Recognition of lipoprotein LpqN by a designed minibinder

The target is LpqN, a lipoprotein of the Mycobacteriaceae, and its partner here is a 66-residue minibinder. All structures and all effects on binding are computed, not measured.

Target sequence: MPTPAGTGEATRASVSDPAAPRITITVPEGWSSTPGQGSTALTLTGPEGTSGEVTIVKTDLEPAEAFTQYNDELFARSDFSVVNTLPAEFCGFSGQRLFGTWADAPGEGIDFANRITHIWTNTGNYLVTIHLQGPNTSADLAAAKDTLLADFPIVIP

Starting binder sequence: GYEPHLSMSPEEWSELSEEEQKLVRDMIEYNVKEILKEGIDPKKEVPVPVGVKKNGEDRVYNLHFQ

In silico complex, binder last:
């Protein structure tokens, strides 16, 4: 399997559900990962208050409905928000890249960048999310997002 | 350049405090810069939704470019 785009440490993200897909992301220098619990496959910590997580969640929803639900949850996070949406299909799986801002107070915005992918398997469907965020004063999110949100290897059991 | 326009009525806008209005303007200005950094032509893209929660109500407005 070729190394994912960007530089960093190839890191497996998985959950206890044996039917769930497993993915490999590249964790760039300055970031670290910790295995998660439940549907959270990885927790990510970066410089300057940046953070993230990878989730792998079984869903009965079709791609459009799953993506709409995820988008609604981003809007629900803050009283003031912007959510930009771009298509991000790869390997035949529907997906979106999402980026924007949550603003709770003047001068205290939180930027986010996401990649969400709907993966169909013989035993069920899964929404895989990579969520990144950081203070809008930090360049570290922008520097890492291309590597962390790149197309990723997928293993379906 | 691009001139962003938020699809919020003047009446709805006036329901926001001056502090909230500044917060919304700053958020929009920042995200316009991020859209441009991504190489996206805002005149050729679908309007960008902006979420506002006020007085227990959730509203979504569209940011348009001209």
């Amino acid at each position: 399997m070729p190394t994912p785009a960007g530089t960093g440490e190839a890191t497996r993200a998985s959950v206890s559900d044996p039917a769930a897909p497993r993915i490999t992301i590249t964790v760039p220098e300055g970031w670290s990962s910790t295995p998660g619990q439940g549907s959270t496959a990885l927790t990510l910590t970066g410089p300057e208050g940046t953070s993230g997580e990878v989730t792998i969640v079984k869903t009965d929803l079709e791609p459009a409905e799953a993506f709409t639900q995820y988008n609604d949850e981003l809007f629900a996070r803050s009283d003031f928000s912007v959510v930009n949406t771009l298509p991000a299909e790869f390997c035949g799986f529907s997906g979106q890249r999402l980026f924007g801002t949550w603003a709770d107070a003047p001068g205290e915005g939180i930027d986010f960048a996401n990649r969400i992918t709907h993966i169909w398997t013989n035993t069920g469907n899964y929404l895989v999310t990579i969520h990144l965020q950081g203070p809008n004063t930090s360049a570290d999110l922008a520097a890492a997002k291309d590597t962390l949100l790149a197309d990723f290897p997928i293993v379906i059991p | 350049g691009y001139e962003p326009h938020l699809s919020m009525s003047p009446e709805e806008w006036s329901e926001l405090s001056e502090e909230e209005q500044k917060l919304v303007r700053d958020m929009i200005e920042y995200n316009v810069k991020e859209i441009l950094k991504e190489g996206i032509d805002p005149k050729k893209e679908v309007p960008v939704p902006v979420g506002v929660k006020k007085n227990g109500e959730d509203r979504v407005y569209n940011l348009h470019f001209q």

The site centers on a target strand running from Phe80 to Pro87. Beside it lie a helix bearing Phe75 and Ala76 and a neighboring strand bearing Phe99 and Thr101. The starting binder pairs its second strand with the target backbone at Asp79, Ser81 and Val83, and lays its second helix across the target's Phe80, Val82 and Phe99. Each candidate is made from the parent sequence, meaning the best design so far, and is compared with it.

1. Val52→Trp is predicted to be strongly deleterious. In the parent, Val52 sits on the binder's pairing strand and packs against the target's Phe80, as do Glu20, Leu23, Val24 and Met27 of the binder helix. With tryptophan, no reliable bound arrangement emerges. A compact, β-branched valine suits a strand, and the much larger indole probably cannot fit the crowded space around Phe80. The parent is retained.

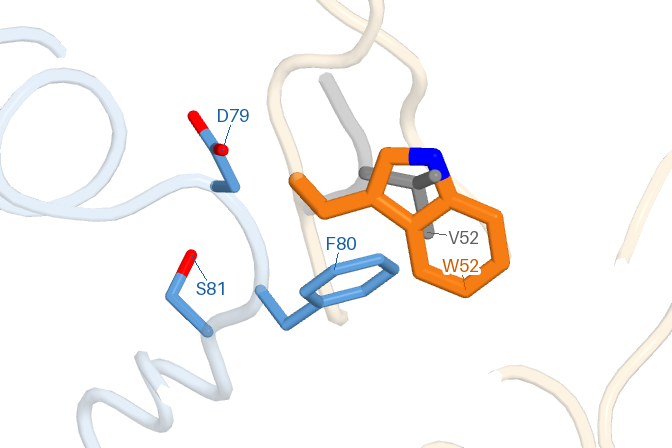
Val52→Trp overlaid on the parent's pose near target Asp79, Phe80 and Ser81, with the old side chain in gray, the new one in orange and target residues in blue. Dashes in these pictures mark polar contacts in a single prediction; some don't hold up in repeat predictions, and the text doesn't count them.

2. With Gly51→Pro and Lys53→Arg together, predicted affinity falls sharply. Both positions belong to the pairing strand: Gly51 hydrogen-bonds backbone to backbone with the target's Ser81, and Lys53 does so with Asp79 while also bonding to the Ala76 backbone. The candidate cannot be placed on the target with confidence and is dropped. Proline is the likelier cause, since it has no amide hydrogen and distorts strands, but the two effects are not separated.

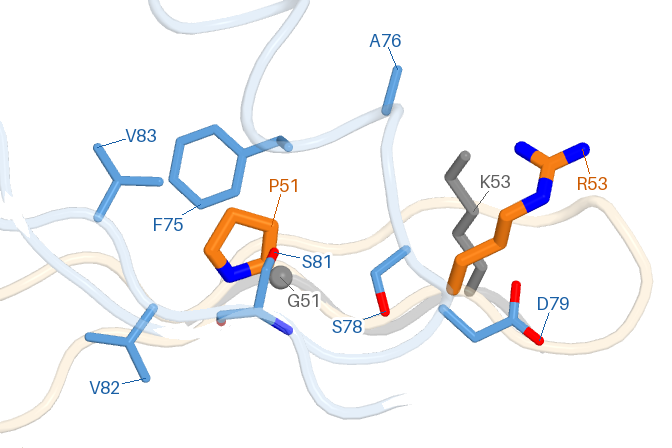
Gly51→Pro and Lys53→Arg overlaid on the parent's pose, beside target Ala76, Asp79 and Ser81.

3. The combination of Met27→Ser and Lys53→Phe is predicted to weaken binding. From the binder helix, Met27 spans the target's Phe80, Ser81, Val82 and Thr101, whereas serine only grazes Val82. Phe53 loses the lysine's hydrogen bonds and just brushes target Asp79 and Phe80. The binder shifts, gaining a salt bridge from its Lys37 to the target's Asp146 but losing packing through its Leu23, Val24 and Glu38. Removing a long nonpolar side chain from the middle of the interface is a plausible cause, though this pair alone cannot establish it. Neither mutation is kept.

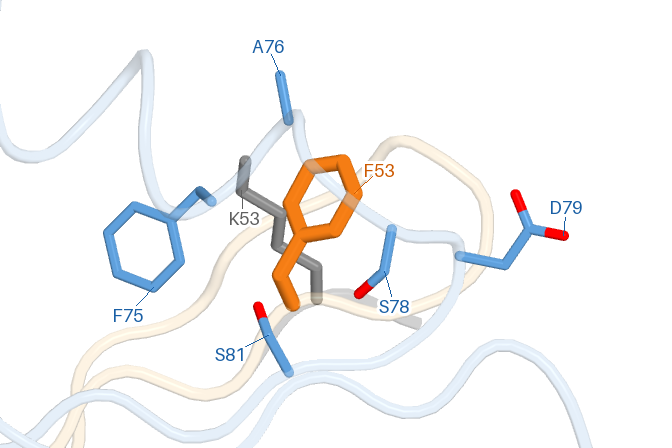
Lys53→Phe near target Ala76, Ser78 and Asp79, with the parent binder overlaid on the new pose.

4. Pro47→Thr with Asp58→Leu is predicted to strengthen binding. Position 47, on the pairing strand, has no consistent target contact with either residue. On the binder's third strand, Leu58 packs against the target's Phe75, which the aspartate did not engage. The binder's Val60 also joins Phe75, its Glu38 reaches Leu86, and Val48 replaces Val50 against the target's Val82. Leucine is well suited to covering an aromatic ring, and threonine is more comfortable in a strand than proline, so either may contribute. This candidate becomes the parent sequence.

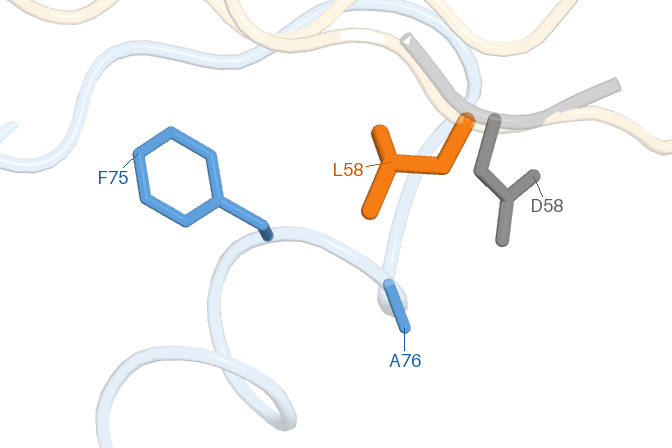
Asp58→Leu beside target Phe75 and Ala76.

5. The Gly51→Ala candidate ranks worse. Alanine preserves the backbone bond to the target's Ser81 and adds a contact with Phe75. Elsewhere, the binder's Val50 regains target Val82, but its Leu16, Glu38 and Val48 lose their packing on Phe80, Leu86 and Val82, respectively. The inference, consistent with the proline candidate, is that this position has little room and that even a methyl group disturbs the fit. Glycine stays.

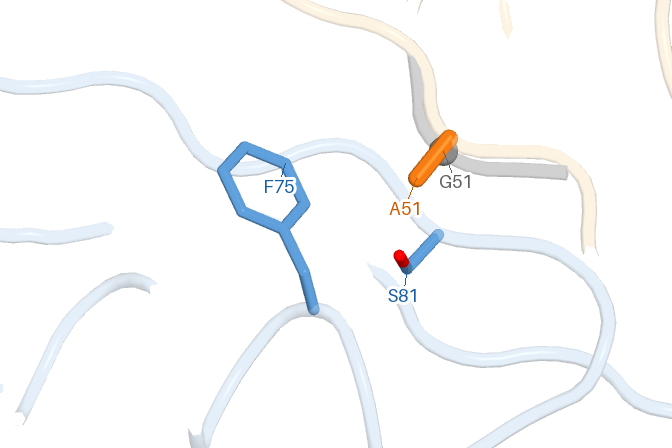
Gly51→Ala beside target Phe75 and Ser81.

6. Glu38→Arg is predicted to be beneficial. The glutamate, at the end of the binder helix, forms salt bridges with the target's Arg97 and Lys145 in the starting design, but in the current parent it only packs on Leu86 and Phe99. Arginine keeps the Phe99 contact and brings its positive charge close to Lys145, which would ordinarily be unfavorable. Meanwhile the binder's Met27, Ile40 and Val46 gain contacts with target Ala103, Phe99 and Asn84, and a little packing is lost elsewhere. The gain may come from this resettling, as the arginine's own contacts do not explain it. Arg38 is carried forward.

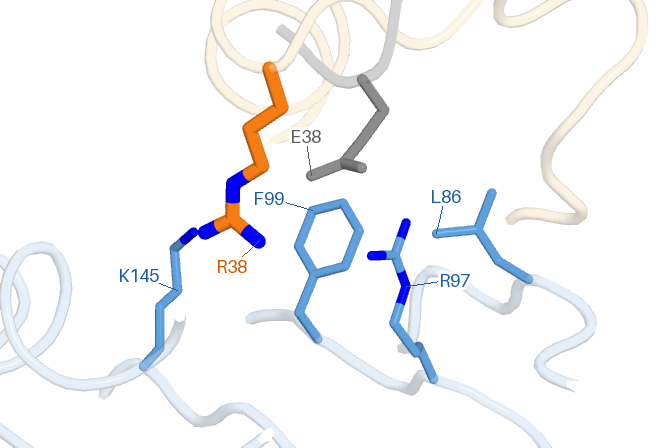
Glu38→Arg among target Leu86, Arg97, Phe99 and Lys145.

7. Predicted affinity rises with Pro49→Lys. Both residues pack on the target's Phe75 and hydrogen-bond through the backbone to Val83. Proline's packing on Val83 disappears, as does the contact between the binder's Val50 and target Val82, so added contacts are not the reason. Lysine may allow a more regular pairing strand, because it restores a backbone amide hydrogen while its methylene groups still cover Phe75. The parent sequence now includes Lys49.

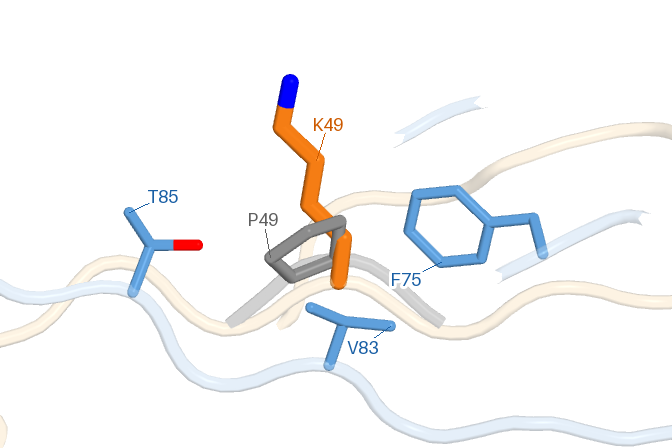
Pro49→Lys beside target Phe75, Val83 and Thr85.

8. Asn31→Phe combined with Leu58→Tyr is predicted to diminish binding greatly. In the binder helix, Asn31 packs on the target's Val82 and hydrogen-bonds to Asn84 and Thr101. Phenylalanine packs on Val82 and Asn84 but can make neither bond. Tyr58 lies against target Ala76 in place of Phe75, and the binder's Ile35 and Ile40 lose contacts around Asn84, Leu86 and Phe99. A bulky ring at a small polar site may pry the helix away, although the tyrosine could share the responsibility. Both mutations are discarded.

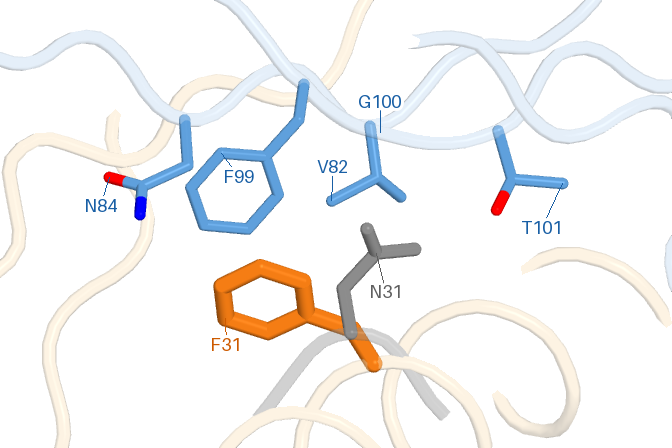
Asn31→Phe among target Val82, Asn84, Phe99 and Thr101.

9. Tyr30→Leu is predicted to be neutral. The tyrosine reaches from the binder helix to hydrogen-bond with the target's Asp111 and pack on Asp111 and Asn136. Leucine makes only glancing contacts there, while the binder's Glu34 settles onto target Phe99. The lost bond appears to be worth little, perhaps because water competes for it. The parent keeps Tyr30.

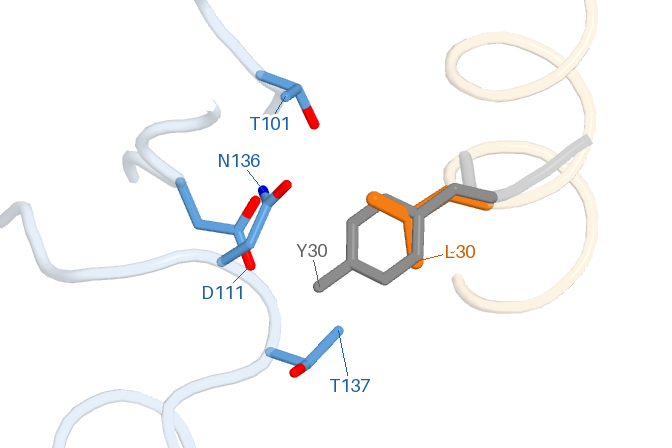
Tyr30→Leu near target Thr101, Asp111, Asn136 and Thr137.

10. Glu34→Asp and Leu58→Arg together leave predicted affinity essentially unchanged. Either acid at helix position 34 scarcely reaches the target's Phe99. Arg58 still packs on target Phe75, adds Ala76 and hydrogen-bonds to the Phe75 backbone. The binder's Tyr30 gains a bond to the backbone of target Asn136, but its Lys53 loses hold of Ala76. Arginine's aliphatic stem seems able to stand in for leucine, with gains and losses roughly cancelling. The parent is unchanged.

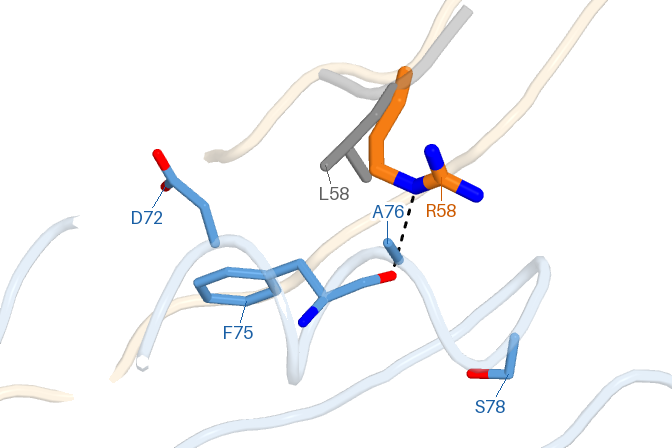
Leu58→Arg near target Asp72, Phe75, Ala76 and Ser78.

11. On its own, Lys53→Phe ranks level with the parent and is not adopted. Phenylalanine gives up the hydrogen bond to the backbone of target Ala76, but keeps the packing on Ala76 and Asp79 and the backbone pairing with Asp79. The binder's Leu16 and Glu19 gain contacts with target Phe80 and Pro106. The lysine amine thus looks dispensable. This points to Met27→Ser as the main liability in candidate 3, with the caveat that the parent has since changed.

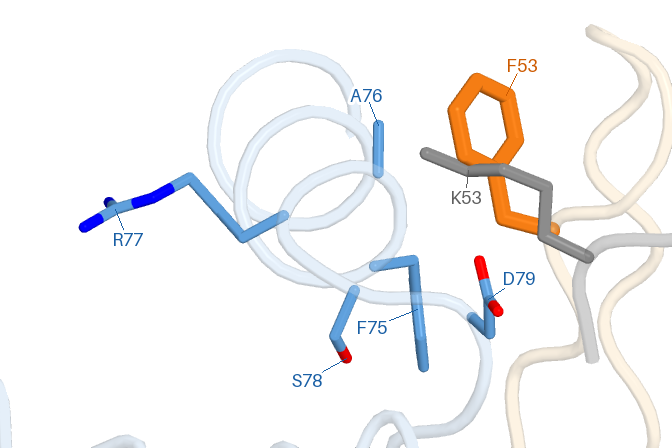
Lys53→Phe beside target Ala76, Ser78 and Asp79.

12. Val60→Leu is predicted neither to strengthen nor to weaken binding. Both side chains pack against the target's Phe75 from the binder's third strand, and no other contact changes. Valine apparently covers its share of the ring already, and it stays.

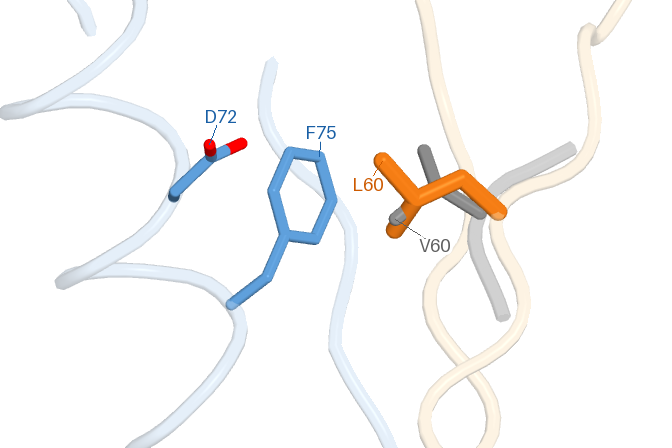
Val60→Leu near target Asp72 and Phe75.

13. For Val48→Thr, the predicted effect is neutral. On the pairing strand, valine packs against the target's Asn84, and the similarly shaped threonine hydrogen-bonds to it. However, the binder's Asn31 loses its bond to target Thr101, Leu23 leaves Ala103, and Glu34 approaches the like charge of target Asp111. These changes may offset the new bond. Val48 is retained.

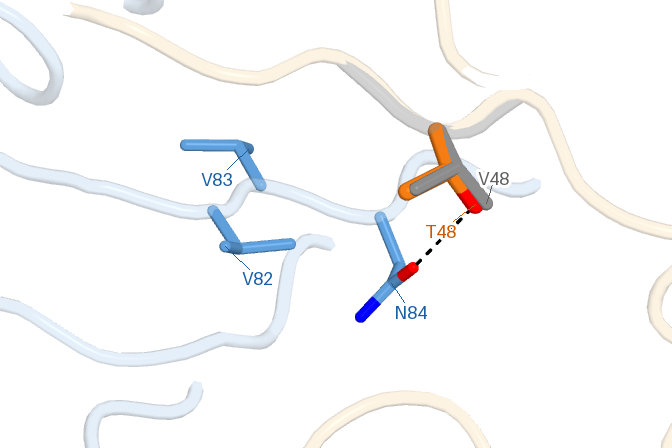
Val48→Thr beside target Val82, Val83 and Asn84.

14. The Tyr30→Glu candidate ranks about the same as the parent. Glutamate has no lasting contact with the target, as might be expected of an acid near the target's Asp111. The binder's Asn31 also loses its bond to Thr101, and its Val46 comes off Thr85. Together with the leucine result, this suggests that position 30 contributes little. The mutation is not kept.

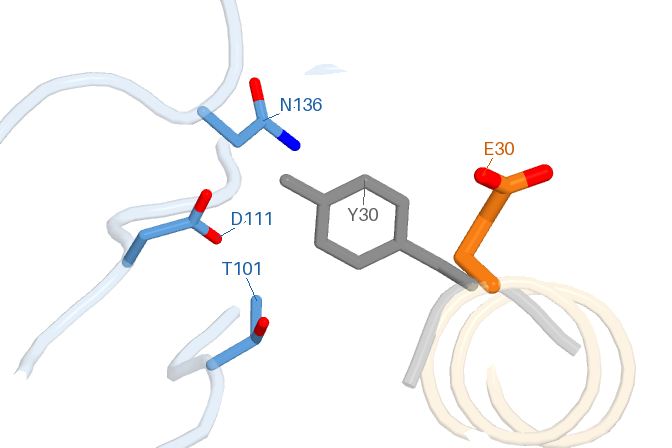
Tyr30→Glu near target Thr101, Asp111 and Asn136.

15. Glu45→Asp makes no appreciable difference to predicted binding. From a binder loop, both acids only skim the target's Thr85, Leu86 and Pro87. Shortening so peripheral a side chain would be expected to matter little, and Glu45 remains.

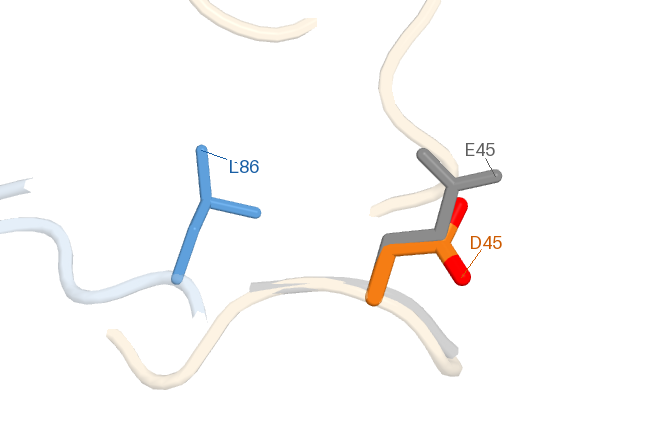
Glu45→Asp near target Leu86.

16. Glu34→Arg with Ile35→Lys, both in the binder helix, is predicted to be deleterious. Where glutamate hardly met the target, Arg34 forms a salt bridge with Asp111 and hydrogen bonds to the backbone of Gly100 and Phe112. Lys35 keeps the isoleucine's packing on target Asn84 and Phe99 and adds a bond to Asn84. Yet the binder's Leu23, Asn31 and Ile40 lose contacts with Ala103, Thr101 and Leu86, respectively. The cost of burying charge, especially against Phe99, may outweigh the new polar bonds, but neither mutation is tested alone. The parent stands.

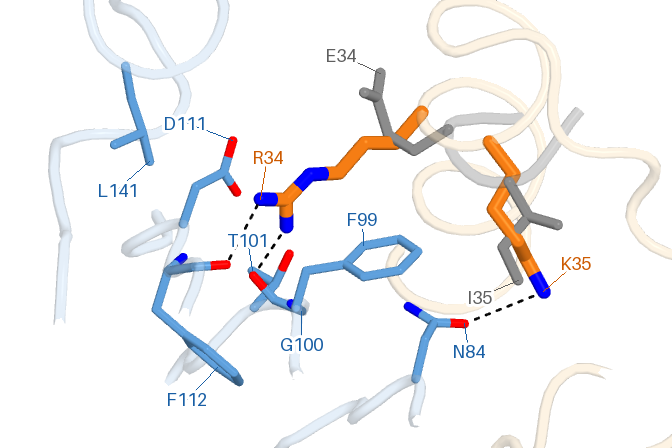
Glu34→Arg and Ile35→Lys among target Asn84, Phe99, Gly100, Asp111 and Phe112.

The best design overall is candidate 7, which carries Glu38→Arg, Pro47→Thr, Pro49→Lys and Asp58→Leu. It is predicted to bind far better than the starting design, and its interface is modelled with confidence. In this model, the binder's Thr47 extends the backbone pairing to the target's Thr85.

Final binder sequence: GYEPHLSMSPEEWSELSEEEQKLVRDMIEYNVKEILKRGIDPKKEVTVKVGVKKNGELRVYNLHFQ

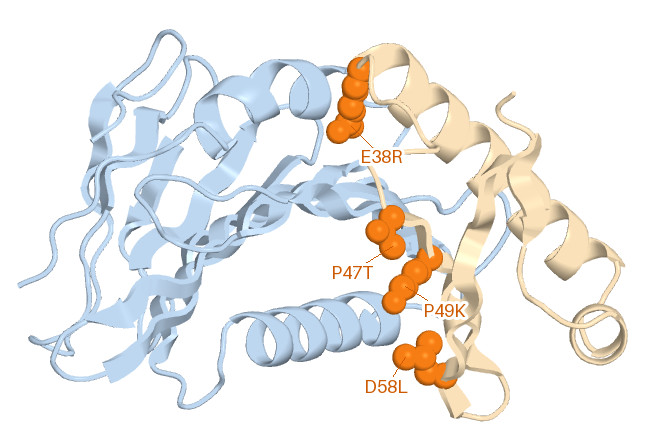
The final complex, with the target in pale blue, the binder in pale orange and the side chains that differ from the start as orange spheres.

The predictions favor a binder that pairs a regular, proline-free strand with the target backbone from Asp79 to Thr85, through binder positions 47, 49, 51 and 53. They favor glycine at 51 and a compact valine at 52, against the target's Phe80. The target's Phe75 is best covered by aliphatic carbon: lysine at binder position 49, leucine or possibly arginine at 58, and valine or leucine at 60.

On the binder helix, the predictions support keeping the long nonpolar Met27 over target Phe80 and Val82, the small polar Asn31 by Asn84 and Thr101, and Ile35 on Phe99, though each was changed only alongside another mutation. Arginine is preferred to glutamate at 38, despite the target's nearby Lys145. Binder positions 30, 45 and 48 and the side chain at 53 tolerate the replacements tried. What the predictions disfavor is added bulk at 51 or 52 and, less certainly, a short side chain at 27, an aromatic ring at 31, and new charges at 34 and 35 that gain polar bonds at the expense of existing packing.